Biochemist: The target is the addiction module toxin RelE from Candidatus Gottesmanbacteria.

Target sequence: MELIIHTEVDAFVATLEKPTRSKWTRHLLLLEQYGKALGMPHARKITSTLSELRIRGTQEVRALYAFEQGRICILHAFLKKTQKIPAREIATAEKRRQALTMT

Starting antibody Fv: VH: EVQLQQSGAELVKPGASVKLSCTASGFTSRNYHMHWVKQRPEQGLEWIGRIYLDDGSTRYDPKFQGKATITADTSSNSAYLQVSSLTSEDTAVYYCARDMNPVTILRYWGQGTSVTVSS VL: DIQMTQTTSSLSASLGDRVTISCRASQDIDLFVNWYQQKPDGTVKLLIYYADLLRSGVPSRFSGSGSGTDYSLTISNLEQEDVATYFCQQFDSQPATFGGGTKLEIK

Predicted complex (target, then binder):
């Protein structure tokens, strides 16, 4: 299953410390391999359309992704600062998801 | 079906330049890099560099800086490798390969283009 | 640059054998290694990525293992179509670098 990574996600990942970038890459590869079967502790469903990829460690990273047209779309990533994902992060991911389906 | 098609074999003289092409078909996005890899006769594989098909940005192994130039035409899903100031050291098979952005996992490979530099 | 070393340049084995091809990195690459097969006609294919993930369509008799600096590709139940040169490649840092290759032959 093909991975599609939003350009803003690539930019965010470039700001991470190397150990965190290495974990990010490992989690992307697990997601690519297992798709919808990937679950806790690495991933979980957030909404009907969005799931969360969970990169834990010195930097706590979360990425919001969706399955669209047989592809895995990584829509948004951020540093986790609270126990719950803020609504603004979910809104950003959903906006980007909708932009993919418009074209 | 995903395919990378490379241009045909080249026989060129020392001091000249050659431009090789690689065209992708069966792909639905430009969210990947095209890489170029060199293999001299009876030798291993050397990474030359890559180009991001979305924005045209490039990176090179320092050993090839100034020797190799990678360009792309996103409208045709094509990438190009130009090798300048040819010497016998440039006689090789040159492969293009597509990665899984942002990691260098070369999933799809072209068939290779043989370049022979002879006087 | 991270150097990748395949000390065995050539290997002979019989049909049905289990063979192991080794690769060593000059530093810890944390499983960021791929394995490629180059057939005698020059065709190159990805077999294994991220040390042990099998690419879709590759026979299950191929497997990868390792950690730290030491990695291996194992082919069980060797078949004639496995005659090829096998390369490891790290993707922990740029530039990407390849091992020197291990040529596998059937005796």
């Amino acid at each position: 299953m093909e991975l599609i990574i939003h350009t803003e996600v690539d930019a965010f990942v470039a700001t991470l410390e190397k150990p965190t970038r290495s974990k990010w890459t490992r989690h992307l590869l697990l997601l690519e391999q297992y798709g919808k079967a990937l679950g806790m502790p690495h991933a979980r469903k957030i909404t009907s359309t969005l799931s969360e990829l969970r990169i834990r460690g010195t930097q706590e990273v979360r990425a919001l992704y969706a399955f669209e047209q047989g592809r895995i779309c990584i829509l948004h990533a951020f540093l986790k600062k609270t126990q719950k994902i803020p609504a603004r992060e979910i809104a950003t991911a959903e906006k980007r998801r909708q932009a993919l389906t418009m074209t | 079906e995903v395919q990378l098609q490379q241009s045909g074999a080249e026989l060129v003289k020392p001091g000249a330049s050659v431009k090789l092409s690689c065209t992708a078909s069966g792909f639905t996005s430009r969210n990947y890099h095209m890489h170029w890899v060199k293999q001299r006769p009876e030798q291993g594989l050397e990474w030359i560099g890559r180009i991001y098909l979305d924005d045209g940005s490039t990176r090179y192994d320092p050993k090839f800086q100034g020797k190799a130039t990678i360009t792309a035409d996103t409208s045709s899903n094509s990438a190009y490798l130009q090798v300048s100031s040819l010497t016998s050291e440039d006689t090789a098979v040159y492969y293009c390969a597509r990665d899984m952005n942002p990691v260098t996992i070369l999933r799809y490979w072209g068939q290779g283009t043989s370049v022979t530099v002879s006087s | 640059d991270i150097q990748m070393t395949q000390t065995t340049s050539s290997l002979s084995a019989s049909l049905g054998d289990r063979v192991t091809i080794s690769c060593r990195a000059s530093q810890d690459i944390d499983l960021f290694v791929n394995w490629y097969q180059q057939k005698p006609d020059g065709t190159v294919k990805l077999l294994i990525y991220y040390a042990d993930l099998l690419r879709s369509g590759v026979p299950s008799r191929f497997s990868g293992s390792g950690s730290g600096t030491d990695y291996s590709l194992t082919i069980s139940n060797l078949e004639q179509e496995d005659v090829a040169t096998y390369f490891c490649q790290q993707f922990d840092s740029q530039p990407a670098t390849f091992g020197g290759g291990t040529k596998l032959e059937i005796k």

Structural biologist: Every structure and change in binding here is a computational prediction, not a measurement.

Biochemist: With each chain numbered sequentially, H: and L: marking the heavy and light chains, and target residues unprefixed, the first step is L:F32W. What happens?

Structural biologist: L:F32, in CDR-L1, rests against S22 and T25 on a target helix. The mutation is computed to be unfavorable, and no reliable pose emerges. Tryptophan may be too bulky for this spot.

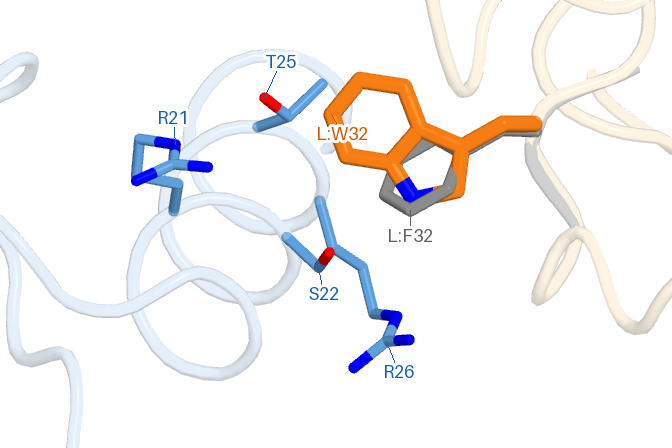
L:F32W is overlaid on the earlier pose near R21, S22, T25 and R26, with the old side chain gray, the new one orange and target residues blue. In every panel, a dashed line is a polar contact in that particular model; only those that persist from model to model count as bonds in the text.

Biochemist: What about H:N101D, in CDR-H3?

Structural biologist: The asparagine grazes I5 and D10. Aspartate is predicted to bind worse. Its placement is uncertain, but its negative charge could repel D10.

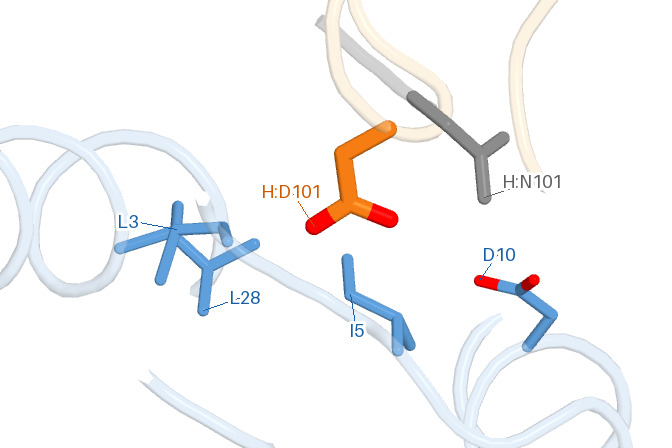
H:N101D is overlaid on the earlier pose near L3, I5, D10 and L28.

Biochemist: How does L:F91H fare?

Structural biologist: L:F91, in CDR-L3, lies against L29. The variant underperforms in silico and has no dependable pose. A smaller, more polar ring probably makes a poorer partner for leucine.

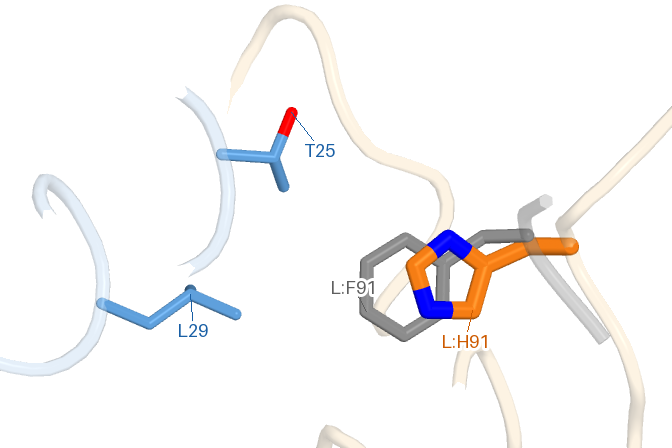
L:F91H is shown with T25 and L29.

Biochemist: Suppose H:N101T, H:R107T, L:L53D and L:D92W come together?

Structural biologist: H:N101 brushes I5 and D10, and L:L53 brushes L29 and Q33. H:R107 forms a salt bridge with E32, as L:D92 does with K18. The combination is predicted to bind worse and cannot be placed with confidence. Removing those charge pairs or putting an acid near L29 could hurt, but no mutation can be singled out.

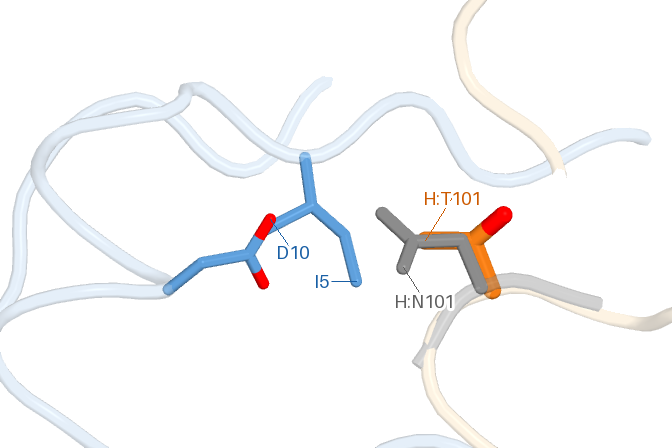
H:N101T is overlaid on the earlier pose near I5 and D10.

Biochemist: And H:P102L?

Structural biologist: This CDR-H3 proline sits against I5. Leucine is computed to be unfavorable. Without a trustworthy pose, the contacts offer no explanation.

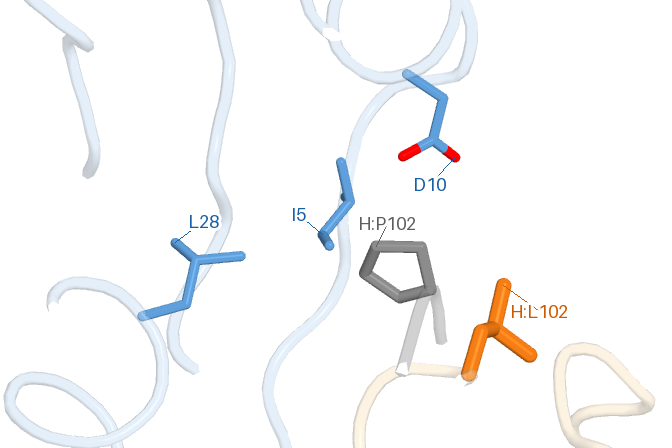
H:P102L is shown with I5, D10 and L28.

Biochemist: What does reversing a charge with H:D54K do?

Structural biologist: H:D54, in CDR-H2, only just reaches T7. Lysine underperforms in silico, with no convincing pose, and so faint a contact doesn't tell us why. The starting design remains the baseline.

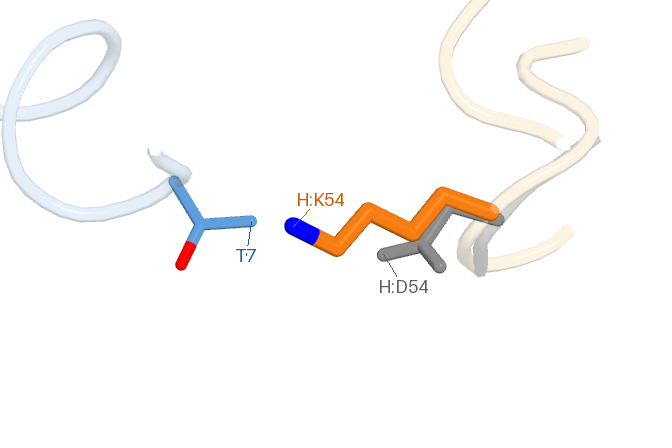
H:D54K is overlaid on the earlier pose near T7.

Biochemist: How about L:L53F, in CDR-L2?

Structural biologist: The leucine skims L29 and Q33. Phenylalanine is predicted to bind better and enters the baseline. It now packs against both residues, probably because the larger ring spans a gap that leucine leaves. Elsewhere, H:N31 settles onto I5, while H:S29 loses its hydrogen bond to E2.

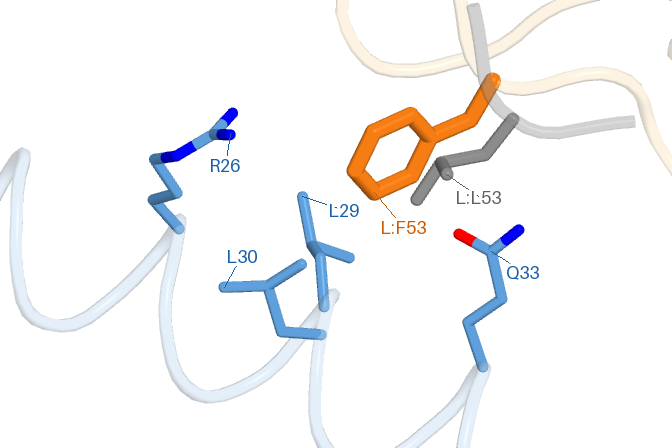
L:L53F is shown with R26, L29, L30 and Q33.

Biochemist: What comes of combining H:N101A, H:V103I, H:L106F and H:R107K in CDR-H3?

Structural biologist: In this baseline, H:N101 hydrogen-bonds to D10, H:V103 rests on T25, H:L106 has no lasting target contact, and H:R107 pairs with E32. The set is computed to be favorable, and all four mutations carry forward.

H:I103 reaches L28 and L29 as well as T25. H:A101 only grazes I5, H:K107 only grazes E32, and H:F106 stays unengaged. L:Y49 gains a hydrogen bond to Q33 and L:F53 reaches L30, while H:N31 loses its packing on I5, and H:M100 on L3 and L29. Isoleucine's wider hydrophobic coverage may help, but this step doesn't isolate it.

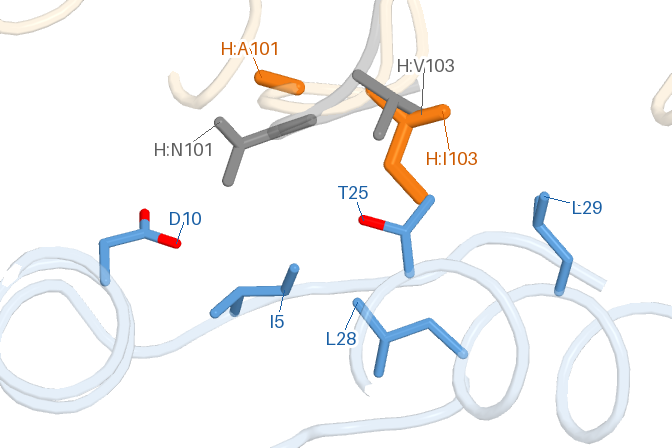
H:V103I and H:N101A are shown with I5, D10, T25, L28 and L29.

Biochemist: What if L:F53L puts the leucine back?

Structural biologist: The ring currently covers L29, L30 and Q33. The reversion is predicted to bind far worse, so phenylalanine stays. Leucine manages only a glancing contact with Q33. Swaps in both directions now suggest that the ring's reach along this helix matters.

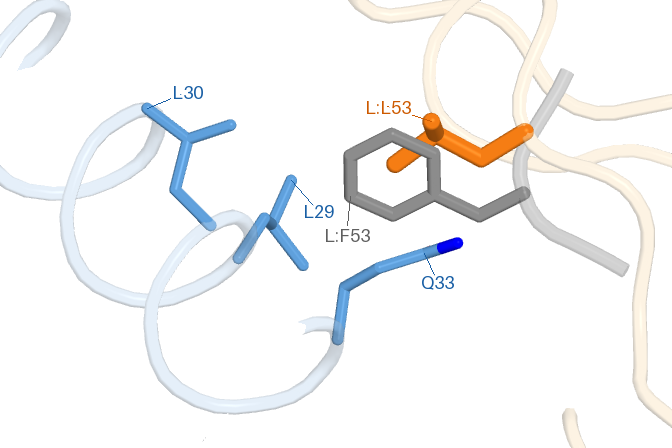
L:F53L is shown with L29, L30 and Q33.

Biochemist: And H:F27K with L:F53T, L:F91L and L:D92W?

Structural biologist: H:F27, in CDR-H1, has no consistent target contact. L:F53 covers L29, L30 and Q33, L:F91 meets L29, and L:D92 now only brushes K18. The variant underperforms in silico by a wide margin, lacks a reliable pose and is dropped. Stripping aromatic rings from around L29 is a plausible cause, though the other mutations could contribute.

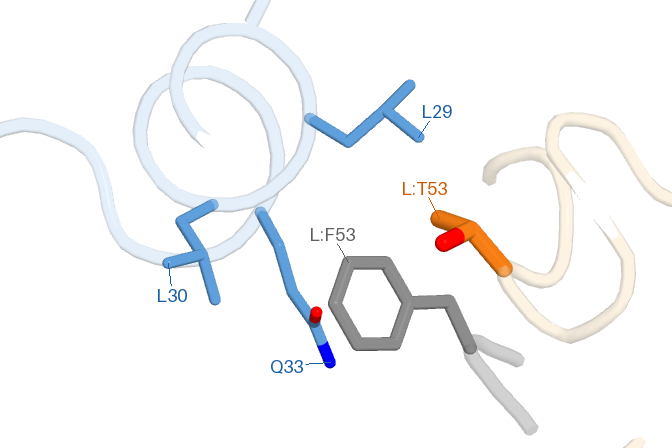
L:F53T is shown with L29, L30 and Q33.

Biochemist: What happens with H:P102K?

Structural biologist: By now the proline makes only light contact with I5 and D10. Lysine outperforms it in silico and joins the baseline. It forms a salt bridge with D10, although L:F53 slips off L30. Given the earlier leucine result, the gain probably comes from the charge rather than simply from removing proline.

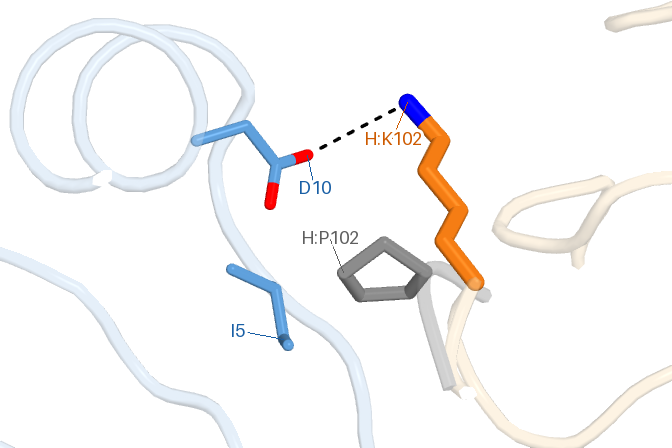
H:P102K is shown with I5 and D10.

Biochemist: How does L:Q94S fare?

Structural biologist: This CDR-L3 glutamine has no persistent contact with the target. The mutation is computed to be about neutral and isn't kept. Serine doesn't engage the target either, which likely explains the indifference.

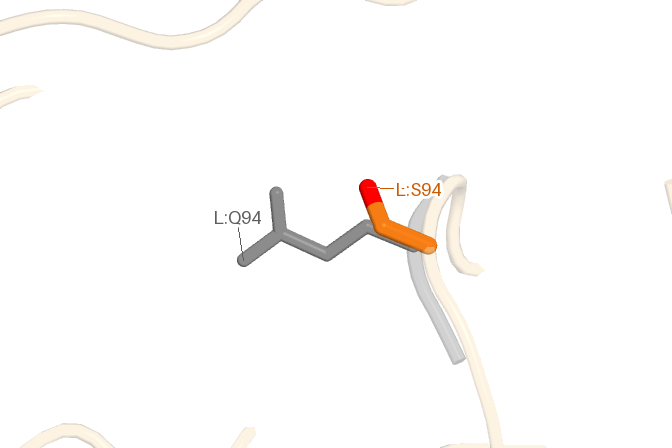
L:Q94S is shown with no target residue close enough to draw.

Biochemist: What about L:F32N?

Structural biologist: L:F32 still lies against S22 and T25. Asparagine is predicted to bind worse, so the baseline holds. It makes no stable contact, H:I103 loses L28 and L:F91 loses L29, though L:F53 regains L30. With tryptophan also unfavorable, phenylalanine seems to fit this space, and it may steady neighboring contacts.

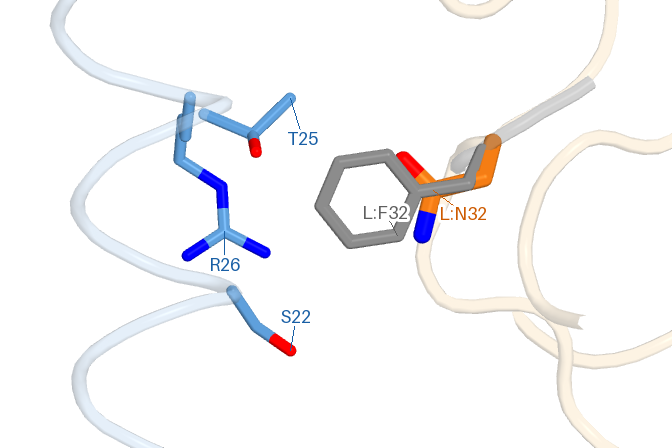
L:F32N is shown with S22, T25 and R26.

Biochemist: And H:Y52N, in CDR-H2?

Structural biologist: The tyrosine just skims T7. The variant is predicted to bind about equally well and isn't adopted. Asparagine has no regular target contact, suggesting that the touch on T7 contributes little.

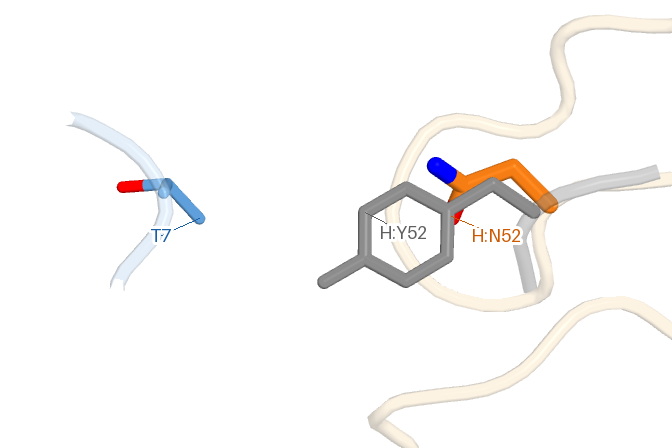
H:Y52N is shown with T7.

Biochemist: What does H:A101W do?

Structural biologist: In the current baseline, the alanine nestles against L3 and I5 on a target strand. Tryptophan is computed to be unfavorable, so alanine stays. The large ring keeps those contacts, adds L28 and L29, and hydrogen-bonds to E32. However, H:I103 loses L28 and L:Y49 loses its hydrogen bond to E32. Tryptophan appears to compete for surface that its neighbors already use, so a longer contact list can mislead.

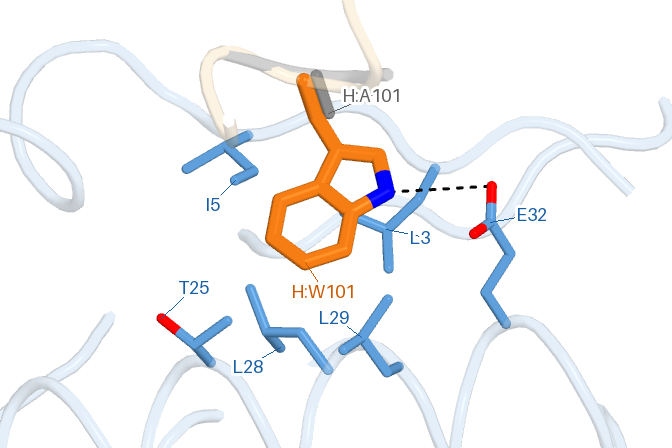
H:A101W is shown with L3, I5, T25, L28, L29 and E32.

Biochemist: How about H:T28D, in CDR-H1?

Structural biologist: The threonine lightly touches E2 and R71. Aspartate outperforms it in silico and is kept. It has no sustained target contact itself, while H:Y32 gains a hydrogen bond to E2 and L:Y49 loses its bond to Q33. A small loop adjustment is possible, but the contacts don't clearly explain the gain.

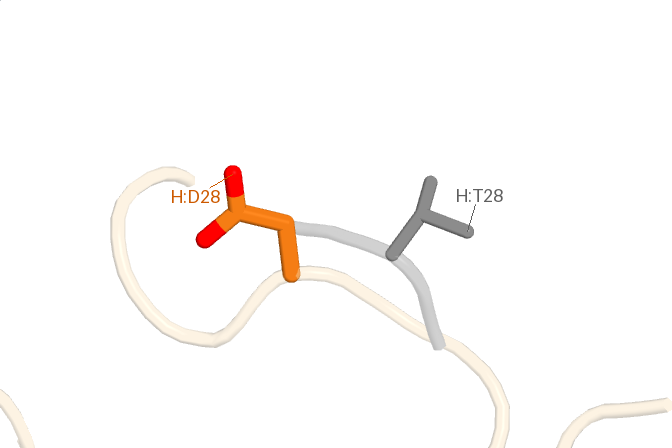
H:T28D is shown with the old binder overlaid on the new pose and no target residue close enough to draw.

Biochemist: Which design comes out best overall?

Structural biologist: That latest baseline, carrying H:T28D, H:N101A, H:P102K, H:V103I, H:L106F, H:R107K and L:L53F. It is predicted to bind far better than the start, and its interface is modelled with confidence.

Final sequence: VH: EVQLQQSGAELVKPGASVKLSCTASGFDSRNYHMHWVKQRPEQGLEWIGRIYLDDGSTRYDPKFQGKATITADTSSNSAYLQVSSLTSEDTAVYYCARDMAKITIFKYWGQGTSVTVSS VL: DIQMTQTTSSLSASLGDRVTISCRASQDIDLFVNWYQQKPDGTVKLLIYYADFLRSGVPSRFSGSGSGTDYSLTISNLEQEDVATYFCQQFDSQPATFGGGTKLEIK

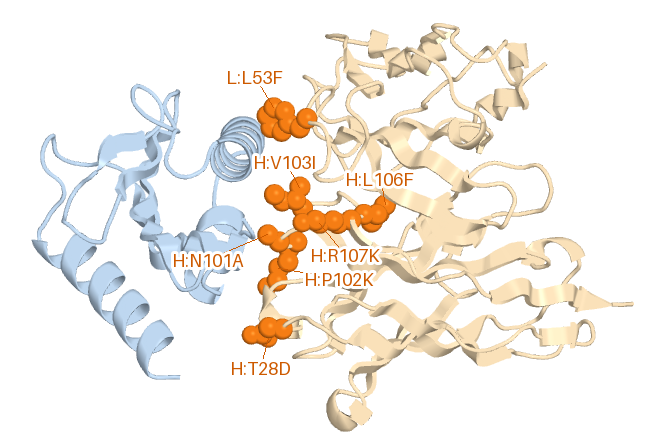
The final complex shows the target in pale blue and the binder in pale orange, with side chains that differ from the start as orange spheres.

Biochemist: So what does this target want from a binder?

Structural biologist: The predictions favor a hydrophobic, largely aromatic surface around L29. L:Y49, L:Y50, L:F53, L:F91, H:I103 and H:I105 all gather there, while L:F32 covers S22 and T25 on the same helix. Phenylalanine at L:53 has the clearest support, and it also beats the alternatives tried at L:32 and L:91.

Around that core, they favor matched polar partners: H:K102 for D10, H:R98 and H:Y32 for E2, L:Y50 for R26, and the framework residue L:Y49 for E32, which H:M100 also rests against. Along the strand, the small H:A101 fits against L3 and I5, while H:N31 hydrogen-bonds to their backbone and lies against I4. Several of these positions are never varied alone, so their roles rest on the modelled contacts.

The predictions argue against shrinking the light chain's contacting phenylalanines, putting tryptophan at L:32 or H:101, and placing an acid at H:101 beside D10. Leucine at H:102 and lysine at H:54 are also disfavored, for less clear reasons. Added bulk seems to pay where it fills a gap, and to cost where it displaces a neighbor.